# Designing a minibinder for a Sporosarcina recombinase family protein

The target is a recombinase family protein from an unclassified Sporosarcina, possibly just one domain of it.

Target sequence: MVNGRDEIIGISYGKYSVRHKQVVSRHQETIDNHAKKQGILILKRYLDISSPHYAESRPQLNMMLRDVQSMKPPVDHLLIYSSCRILRDTESNVRTILEILNYVNTVVLVTEQVTYTADDFKWLATSLIRPGLGAGF

Starting minibinder: MSIFDEMLEMLEKADNKDLIKIVEKIRDLVKKGKLTLREYWKYYNKFLDELDDSDIDDDKEDELENLASMAFVEFQKAMYEKDKKQNQ

All structures and outcomes here are computed predictions, plausible but unverified by measurement.

## Trial 1

Q: After the R38K mutation, does predicted binding to the target go down?

A: No, it stays level, and the starting design remains the running best. In the binder's third helix, R38 forms a salt bridge with target E91, rests on L128 and hydrogen-bonds to the I129 backbone. Lysine keeps the charge but only grazes target S127 and P131, which suggests that arginine's contacts are dispensable here.

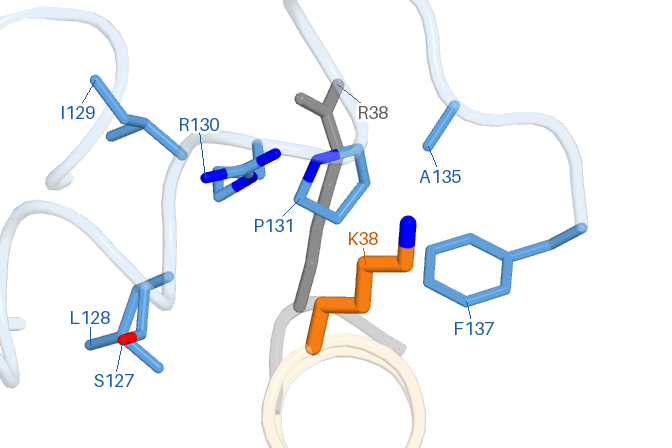
R38K near target S127, L128, I129 and P131, with the old side chain gray, the new one orange and target residues blue. The close-ups each come from a single predicted structure, whose polar contacts are dashed; the text goes by what most predictions agree on, which may be fewer bonds.

## Trial 2

Q: Does the L48S/Y80F variant retain, exceed or fall short of the running best's predicted binding?

A: It falls short and is dropped. Binder L48, in helix 3, lies against target R88, which the small serine hardly reaches. In helix 4, F80 still sits on target D120 and W123, but lacks the hydroxyl that bonded to D120. Either loss could be responsible.

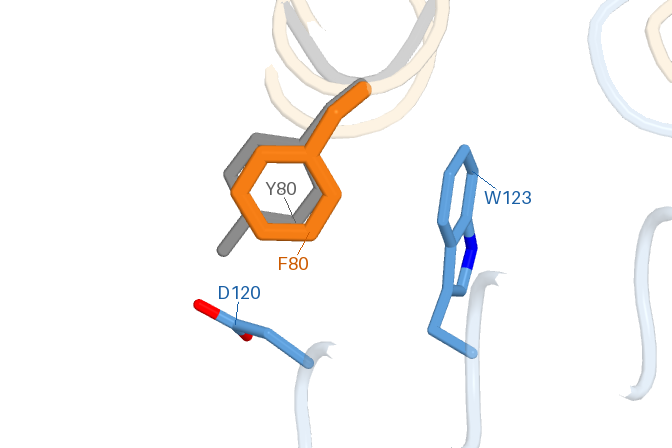
Y80F beside target D120 and W123.

## Trial 3

Q: Is the F75L/Q76L variant predicted to bind more strongly than the running best?

A: No, much more weakly, so it is discarded. In binder helix 4, L75 reaches target F137, where F75 had no lasting contact. L76 stays against target L124 but cannot make glutamine's hydrogen bond to Y116. That bond may matter, though replacing F75 could also disturb the binder's own packing.

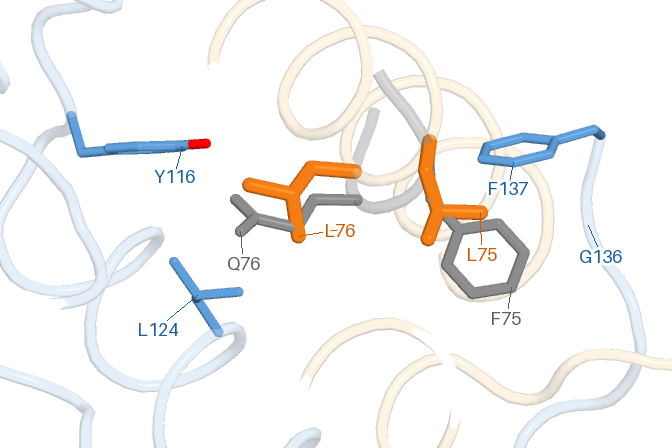
Q76L and F75L with target Y116, L124 and F137.

## Trial 4

Q: Does predicted binding drop after the L35M/D52E mutations?

A: No, it holds steady, and neither is kept. Binder M35, in a loop, merely brushes target G134. In helix 3, E52 preserves aspartate's salt bridge to target R88 and its contact with H20, while trading a backbone hydrogen bond with R19 for a bond to S17. Either acid seems to suit this basic patch.

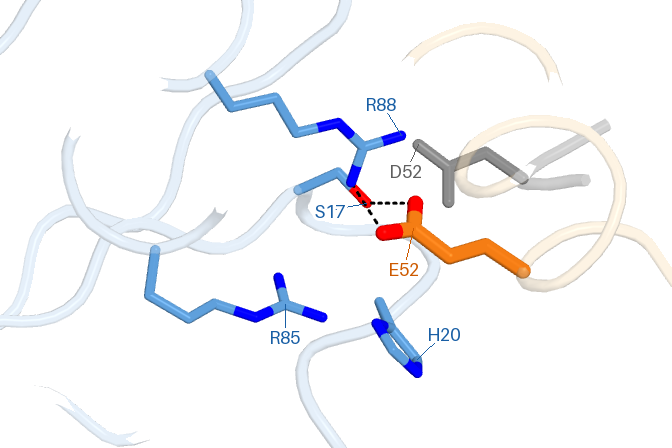
D52E among target S17, H20, R85 and R88.

## Trial 5

Q: Does G33F/L37N/Q76K match, exceed or fall below the running best in predicted binding?

A: It falls below and is set aside. Binder loop position 33 stays clear of the target. L37, in helix 3, nestles against target W123 and S127, whereas polar asparagine only skims S127 and L128. K76 keeps the contact with target L124 but loses the Y116 hydrogen bond. The changes at 37 and 76 are both plausible causes.

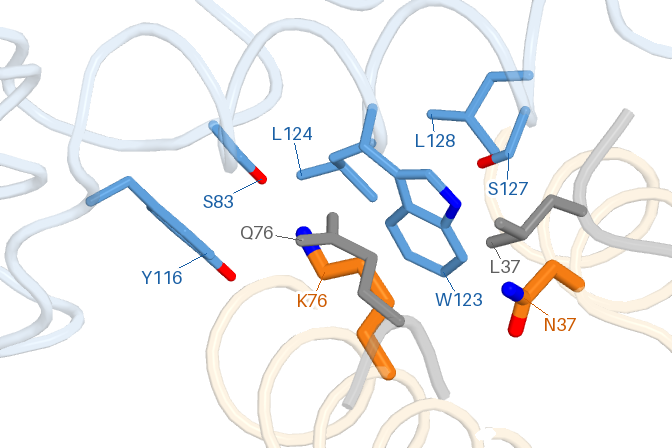
L37N and Q76K with target Y116, W123, L124, S127 and L128.

## Trial 6

Q: Is the M79V variant a stronger predicted binder than the running best?

A: No, it is about equivalent, and M79 stays. This helix 4 methionine touches G134 and F137 at the target's C-terminal end. Valine keeps those partners and adds W123 and L133, yet the extra contact brings no clear benefit.

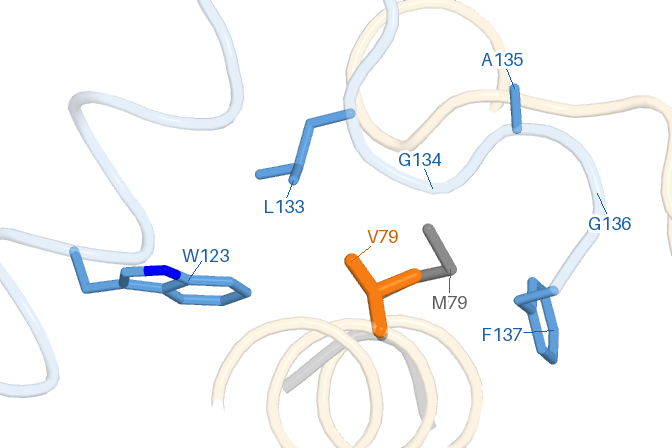
M79V against target W123, L133, G134 and F137.

## Trial 7

Q: With the N66D mutation, does predicted binding go down?

A: No, it goes up, and this variant becomes the running best. Binder N66, in helix 4, only grazes target Y81, S82 and T111. Aspartate settles against Y81 and T111 and hydrogen-bonds to Y81. A carboxylate is a good acceptor for a tyrosine hydroxyl, which probably explains the gain from this single mutation.

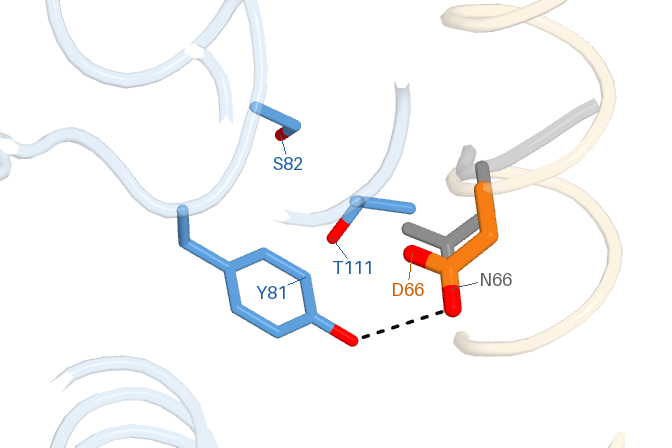
N66D beside target Y81, S82 and T111.

## Trial 8

Q: Does G33S/L48Y/D58T retain, exceed or fall short of the running best's predicted binding?

A: It falls short and is not adopted. Binder S33 stays off the target, Y48 meets target C84 and R88 just as leucine does, and T58 in helix 4 remains a marginal contact near target Q22. Elsewhere, binder D52 stops resting on target H20, and D66 on Y81. The bulky tyrosine may shift the fit, but the contacts identify no clear cause.

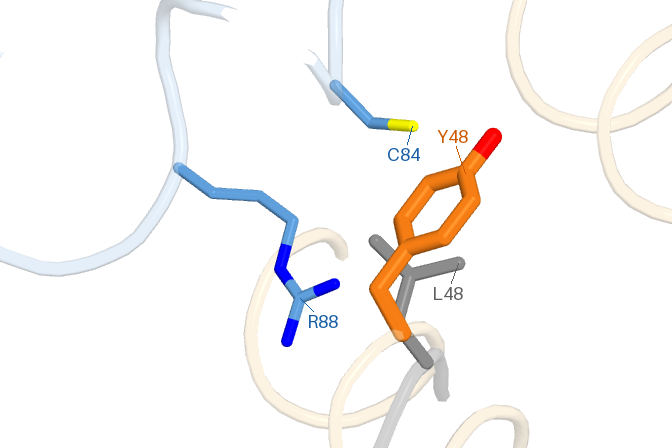
L48Y next to target C84 and R88.

## Trial 9

Q: Is L35I/D52P/E65F expected to bind more tightly than the running best?

A: No, more weakly, so it is dropped. Binder I35 makes no lasting target contact. P52 gives up the hydrogen bond to target H20 and leans on R19, and proline may also strain helix 3. In helix 4, F65 touches target H20 but forfeits glutamate's salt bridge with R85. Removing these acids from a basic surface plausibly hurts.

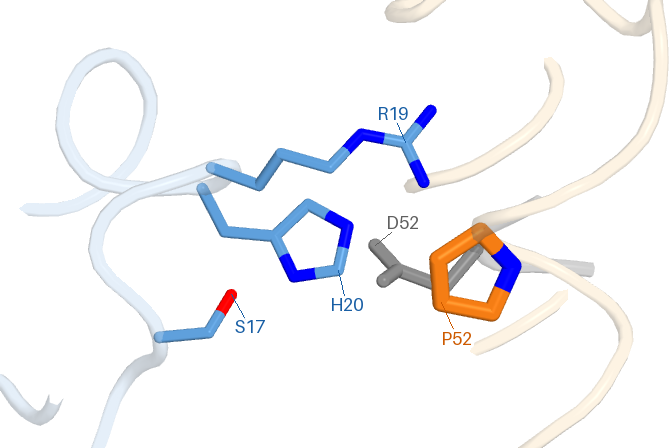
D52P near target S17, R19 and H20.

## Trial 10

Q: After the M1S mutation, does predicted binding decline?

A: No, it stays level, and the running best stands. The binder's first residue has no stable target contact as either methionine or serine. Binder D52 loses its hydrogen bond to target H20, at no evident cost.

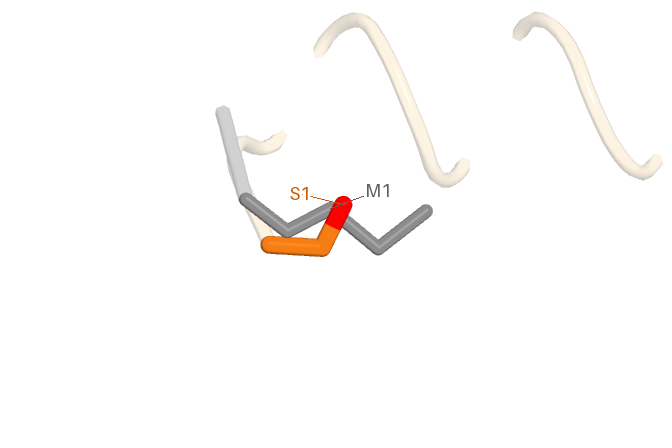
M1S, with no target residue close enough to be drawn.

## Trial 11

Q: Does N45A/D66N keep, surpass or fall short of the running best's predicted binding?

A: It falls far short and is discarded. In binder helix 3, alanine removes N45's hydrogen bond to target R88 and makes no lasting contact of its own. Returning to N66 keeps target T111 but loses Y81. This undoes the mutation that helped in trial 7, and the size of the drop suggests that A45 adds to the cost.

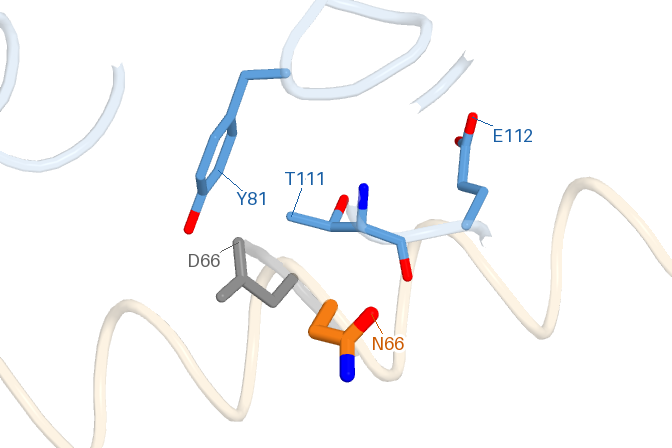
D66N with target Y81, T111 and E112.

## Trial 12

Q: Is the D52E variant predicted to be a stronger binder than the running best?

A: No, it is about equivalent, and D52 stays. Glutamate still lies against target H20, but the hydrogen bond to H20 gives way to one between the binder's backbone and target R19. As in trial 4, lengthening this acid looks like an even trade.

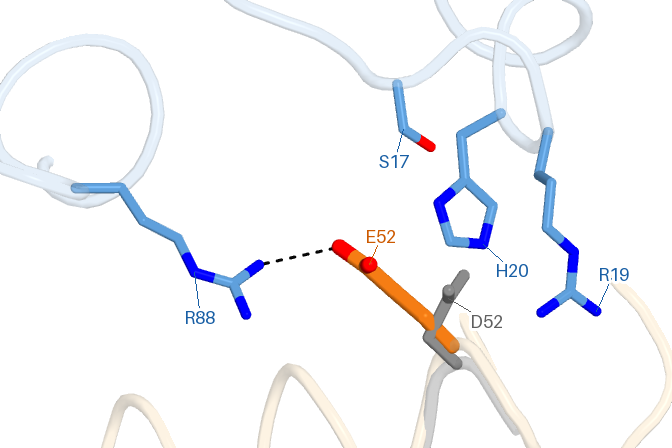
D52E among target S17, R19, H20 and R88.

## Trial 13

Q: Do the L35A/L37F mutations lower predicted binding?

A: Yes, sharply, and both are dropped. Binder A35 just brushes target G134 and A135. F37 keeps leucine's partners, target W123 and S127, and adds L124, L128 and a backbone hydrogen bond with L133. Meanwhile, binder R38 stops resting on target L128 and I129. The ring may crowd its neighbour, or alanine may weaken the binder's loop. More contact need not mean a better fit.

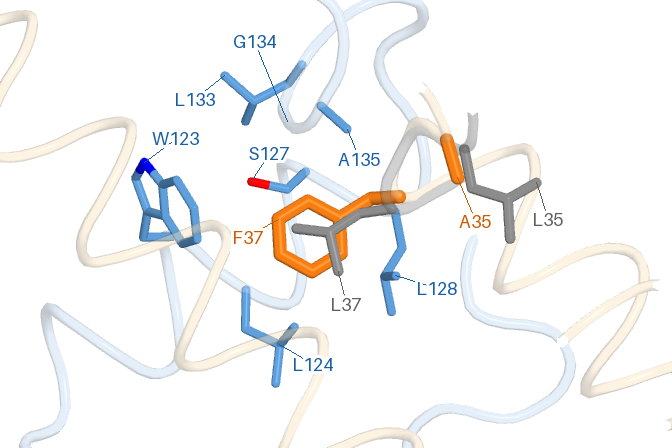
L37F and L35A with target W123, L124, S127, L128 and L133 to A135.

## Trial 14

Q: Does G33L/K34V/T36F retain, exceed or fall short of the running best's predicted binding?

A: It falls far short and is set aside. These binder loop residues have no stable target contacts in the running best, and the variant cannot be placed reliably on the target, so contacts offer no explanation. Glycine often permits a tight turn and threonine can cap a helix, so the mutations may disrupt the lead-in to helix 3.

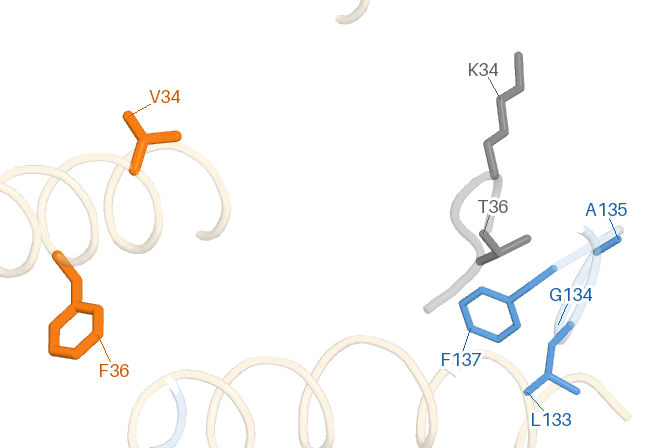
K34V and T36F, laid onto the earlier design's pose, near target L133, G134, A135 and F137.

## Trial 15

Q: Is D53G/E61M/M70L a stronger predicted binder than the running best?

A: Yes, stronger, and all three mutations are carried forward. Binder position 53, in helix 3, only grazes target R19 before and after. In helix 4, M61 replaces a hydrogen bond to target H20 with packing against R19 and H20, and L70 sits more fully against target E112 than methionine does. Binder R38, W41 and Y44 also gain hydrogen bonds to target L128, L87 and S83, respectively. Nonpolar contact with polar side chains may help, but no single mutation can be credited.

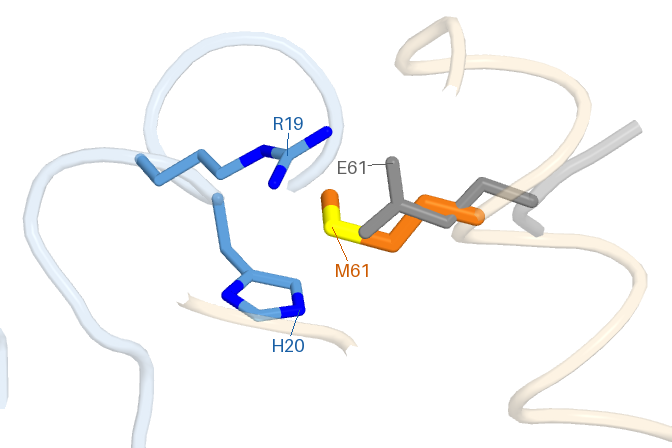
E61M against target R19 and H20.

## Trial 16

Q: After the D62N mutation, does predicted binding go down?

A: No, it stays level, and D62 remains. This helix 4 aspartate forms a salt bridge with target R26 and a hydrogen bond with H27. Asparagine keeps only the hydrogen bond, so the charge appears optional here.

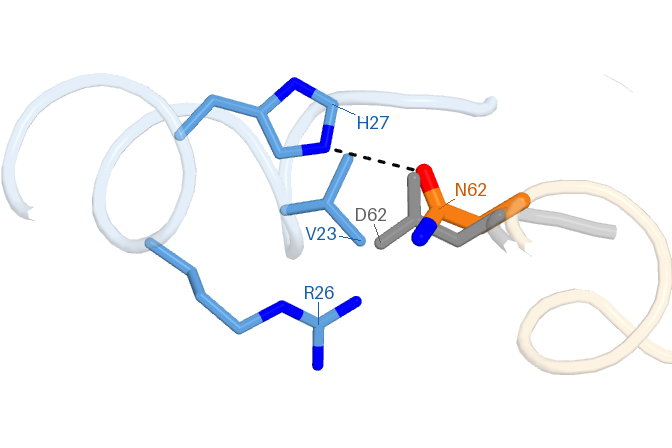
D62N beside target V23, R26 and H27.

## Trial 17

Q: Does L37Y/S54D/M61T match, exceed or fall below the running best in predicted binding?

A: It falls far below and is discarded. In the running best, binder L37 rests on target W123, L124 and S127, the backbone of loop residue S54 bonds to target R19, and M61 covers R19 and H20. The variant has no dependable bound position, so its contacts are unknown. A ring at 37 again accompanies a large loss, though the other mutations may contribute.

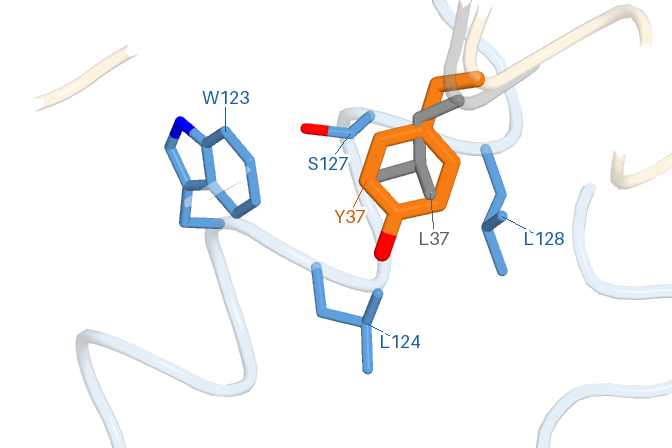
L37Y near target W123, L124, S127 and L128.

## Trial 18

Q: Is L48I/F72M expected to bind more strongly than the running best?

A: No, much more weakly, and neither is kept. Binder I48 hardly reaches target R88, where leucine fits snugly. In helix 4, F72 lies on target L124 and L128, but methionine makes no lasting contact. Binder W41 also loses its hydrogen bond to the target's L87 backbone. Uncovering the leucine patch is a likely cost, though isoleucine's branching may matter too.

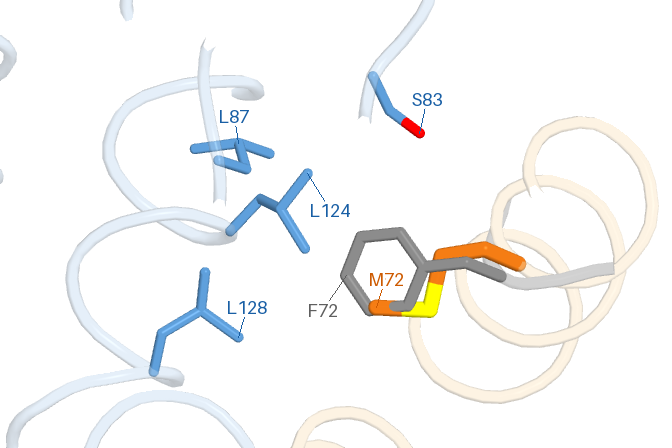
F72M with target S83, L87, L124 and L128.

## Trial 19

Q: With the N45S/D52E mutations, does predicted binding go down?

A: No, it goes up, and this variant becomes the running best. Binder N45 now only brushes target R88 and D89, whereas the shorter serine sits against D89 and hydrogen-bonds to its backbone. E52 keeps the bonds to target S17 and R19, and adds contact with H20 and a salt bridge to R88. D52E was neutral earlier, which points toward serine or the combination, but N45S is never tested alone and the surrounding design has changed.

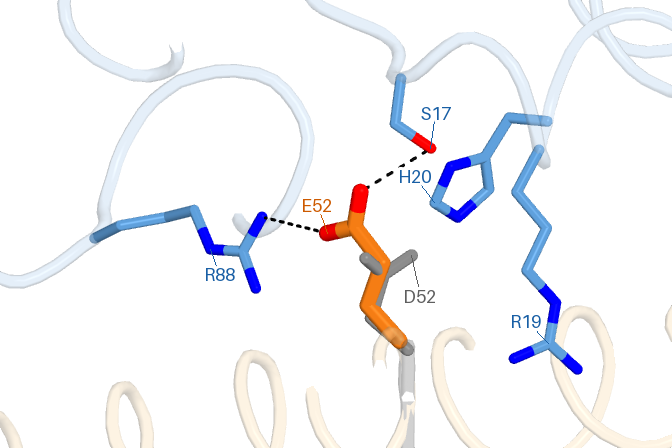
D52E with target S17, R19, H20 and R88.

## What this target wants

The best design overall comes from trial 19. It carries N45S/D52E/D53G/E61M/N66D/M70L, has a confidently modelled interface, and is predicted to bind far better than the start.

Final minibinder: MSIFDEMLEMLEKADNKDLIKIVEKIRDLVKKGKLTLREYWKYYSKFLDELEGSDIDDDKMDELEDLASLAFVEFQKAMYEKDKKQNQ

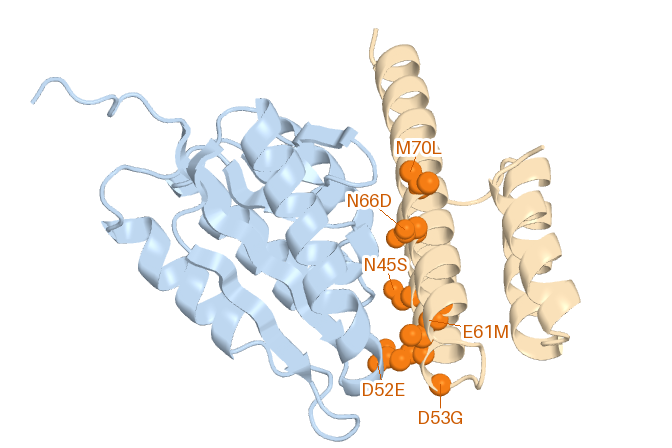
The whole final complex, with the target pale blue, the binder pale orange and side chains that differ from the start as orange spheres.

Binder helices 3 and 4 carry the interface. On the target's hydrophobic surface around L87, W123, L124 and L128, the predictions favor keeping binder L37 and F72, alongside the never-mutated W41. They also favor L48 against target C84 and R88, and M61 and L70 against target R19/H20 and E112, although that pair is only tested as part of a group.

For polar contacts, the best-supported choice is binder D66 facing target Y81. The predictions also favor S45 at the target's D89 backbone, Q76 at target Y116, and acids at binder 52 and 65 facing target R88 and R85. Not every charge matters, since D62N is tolerated, as are R38K and M79V.

The predictions argue against asparagine or aromatic rings at binder 37, serine, tyrosine or isoleucine at 48, alanine at 45, proline at 52, and bulky hydrophobic replacements in the 33–36 loop. They also discourage giving up E65, F72 or Q76. These warnings all come from combined mutations, so the blame on any one position remains an inference.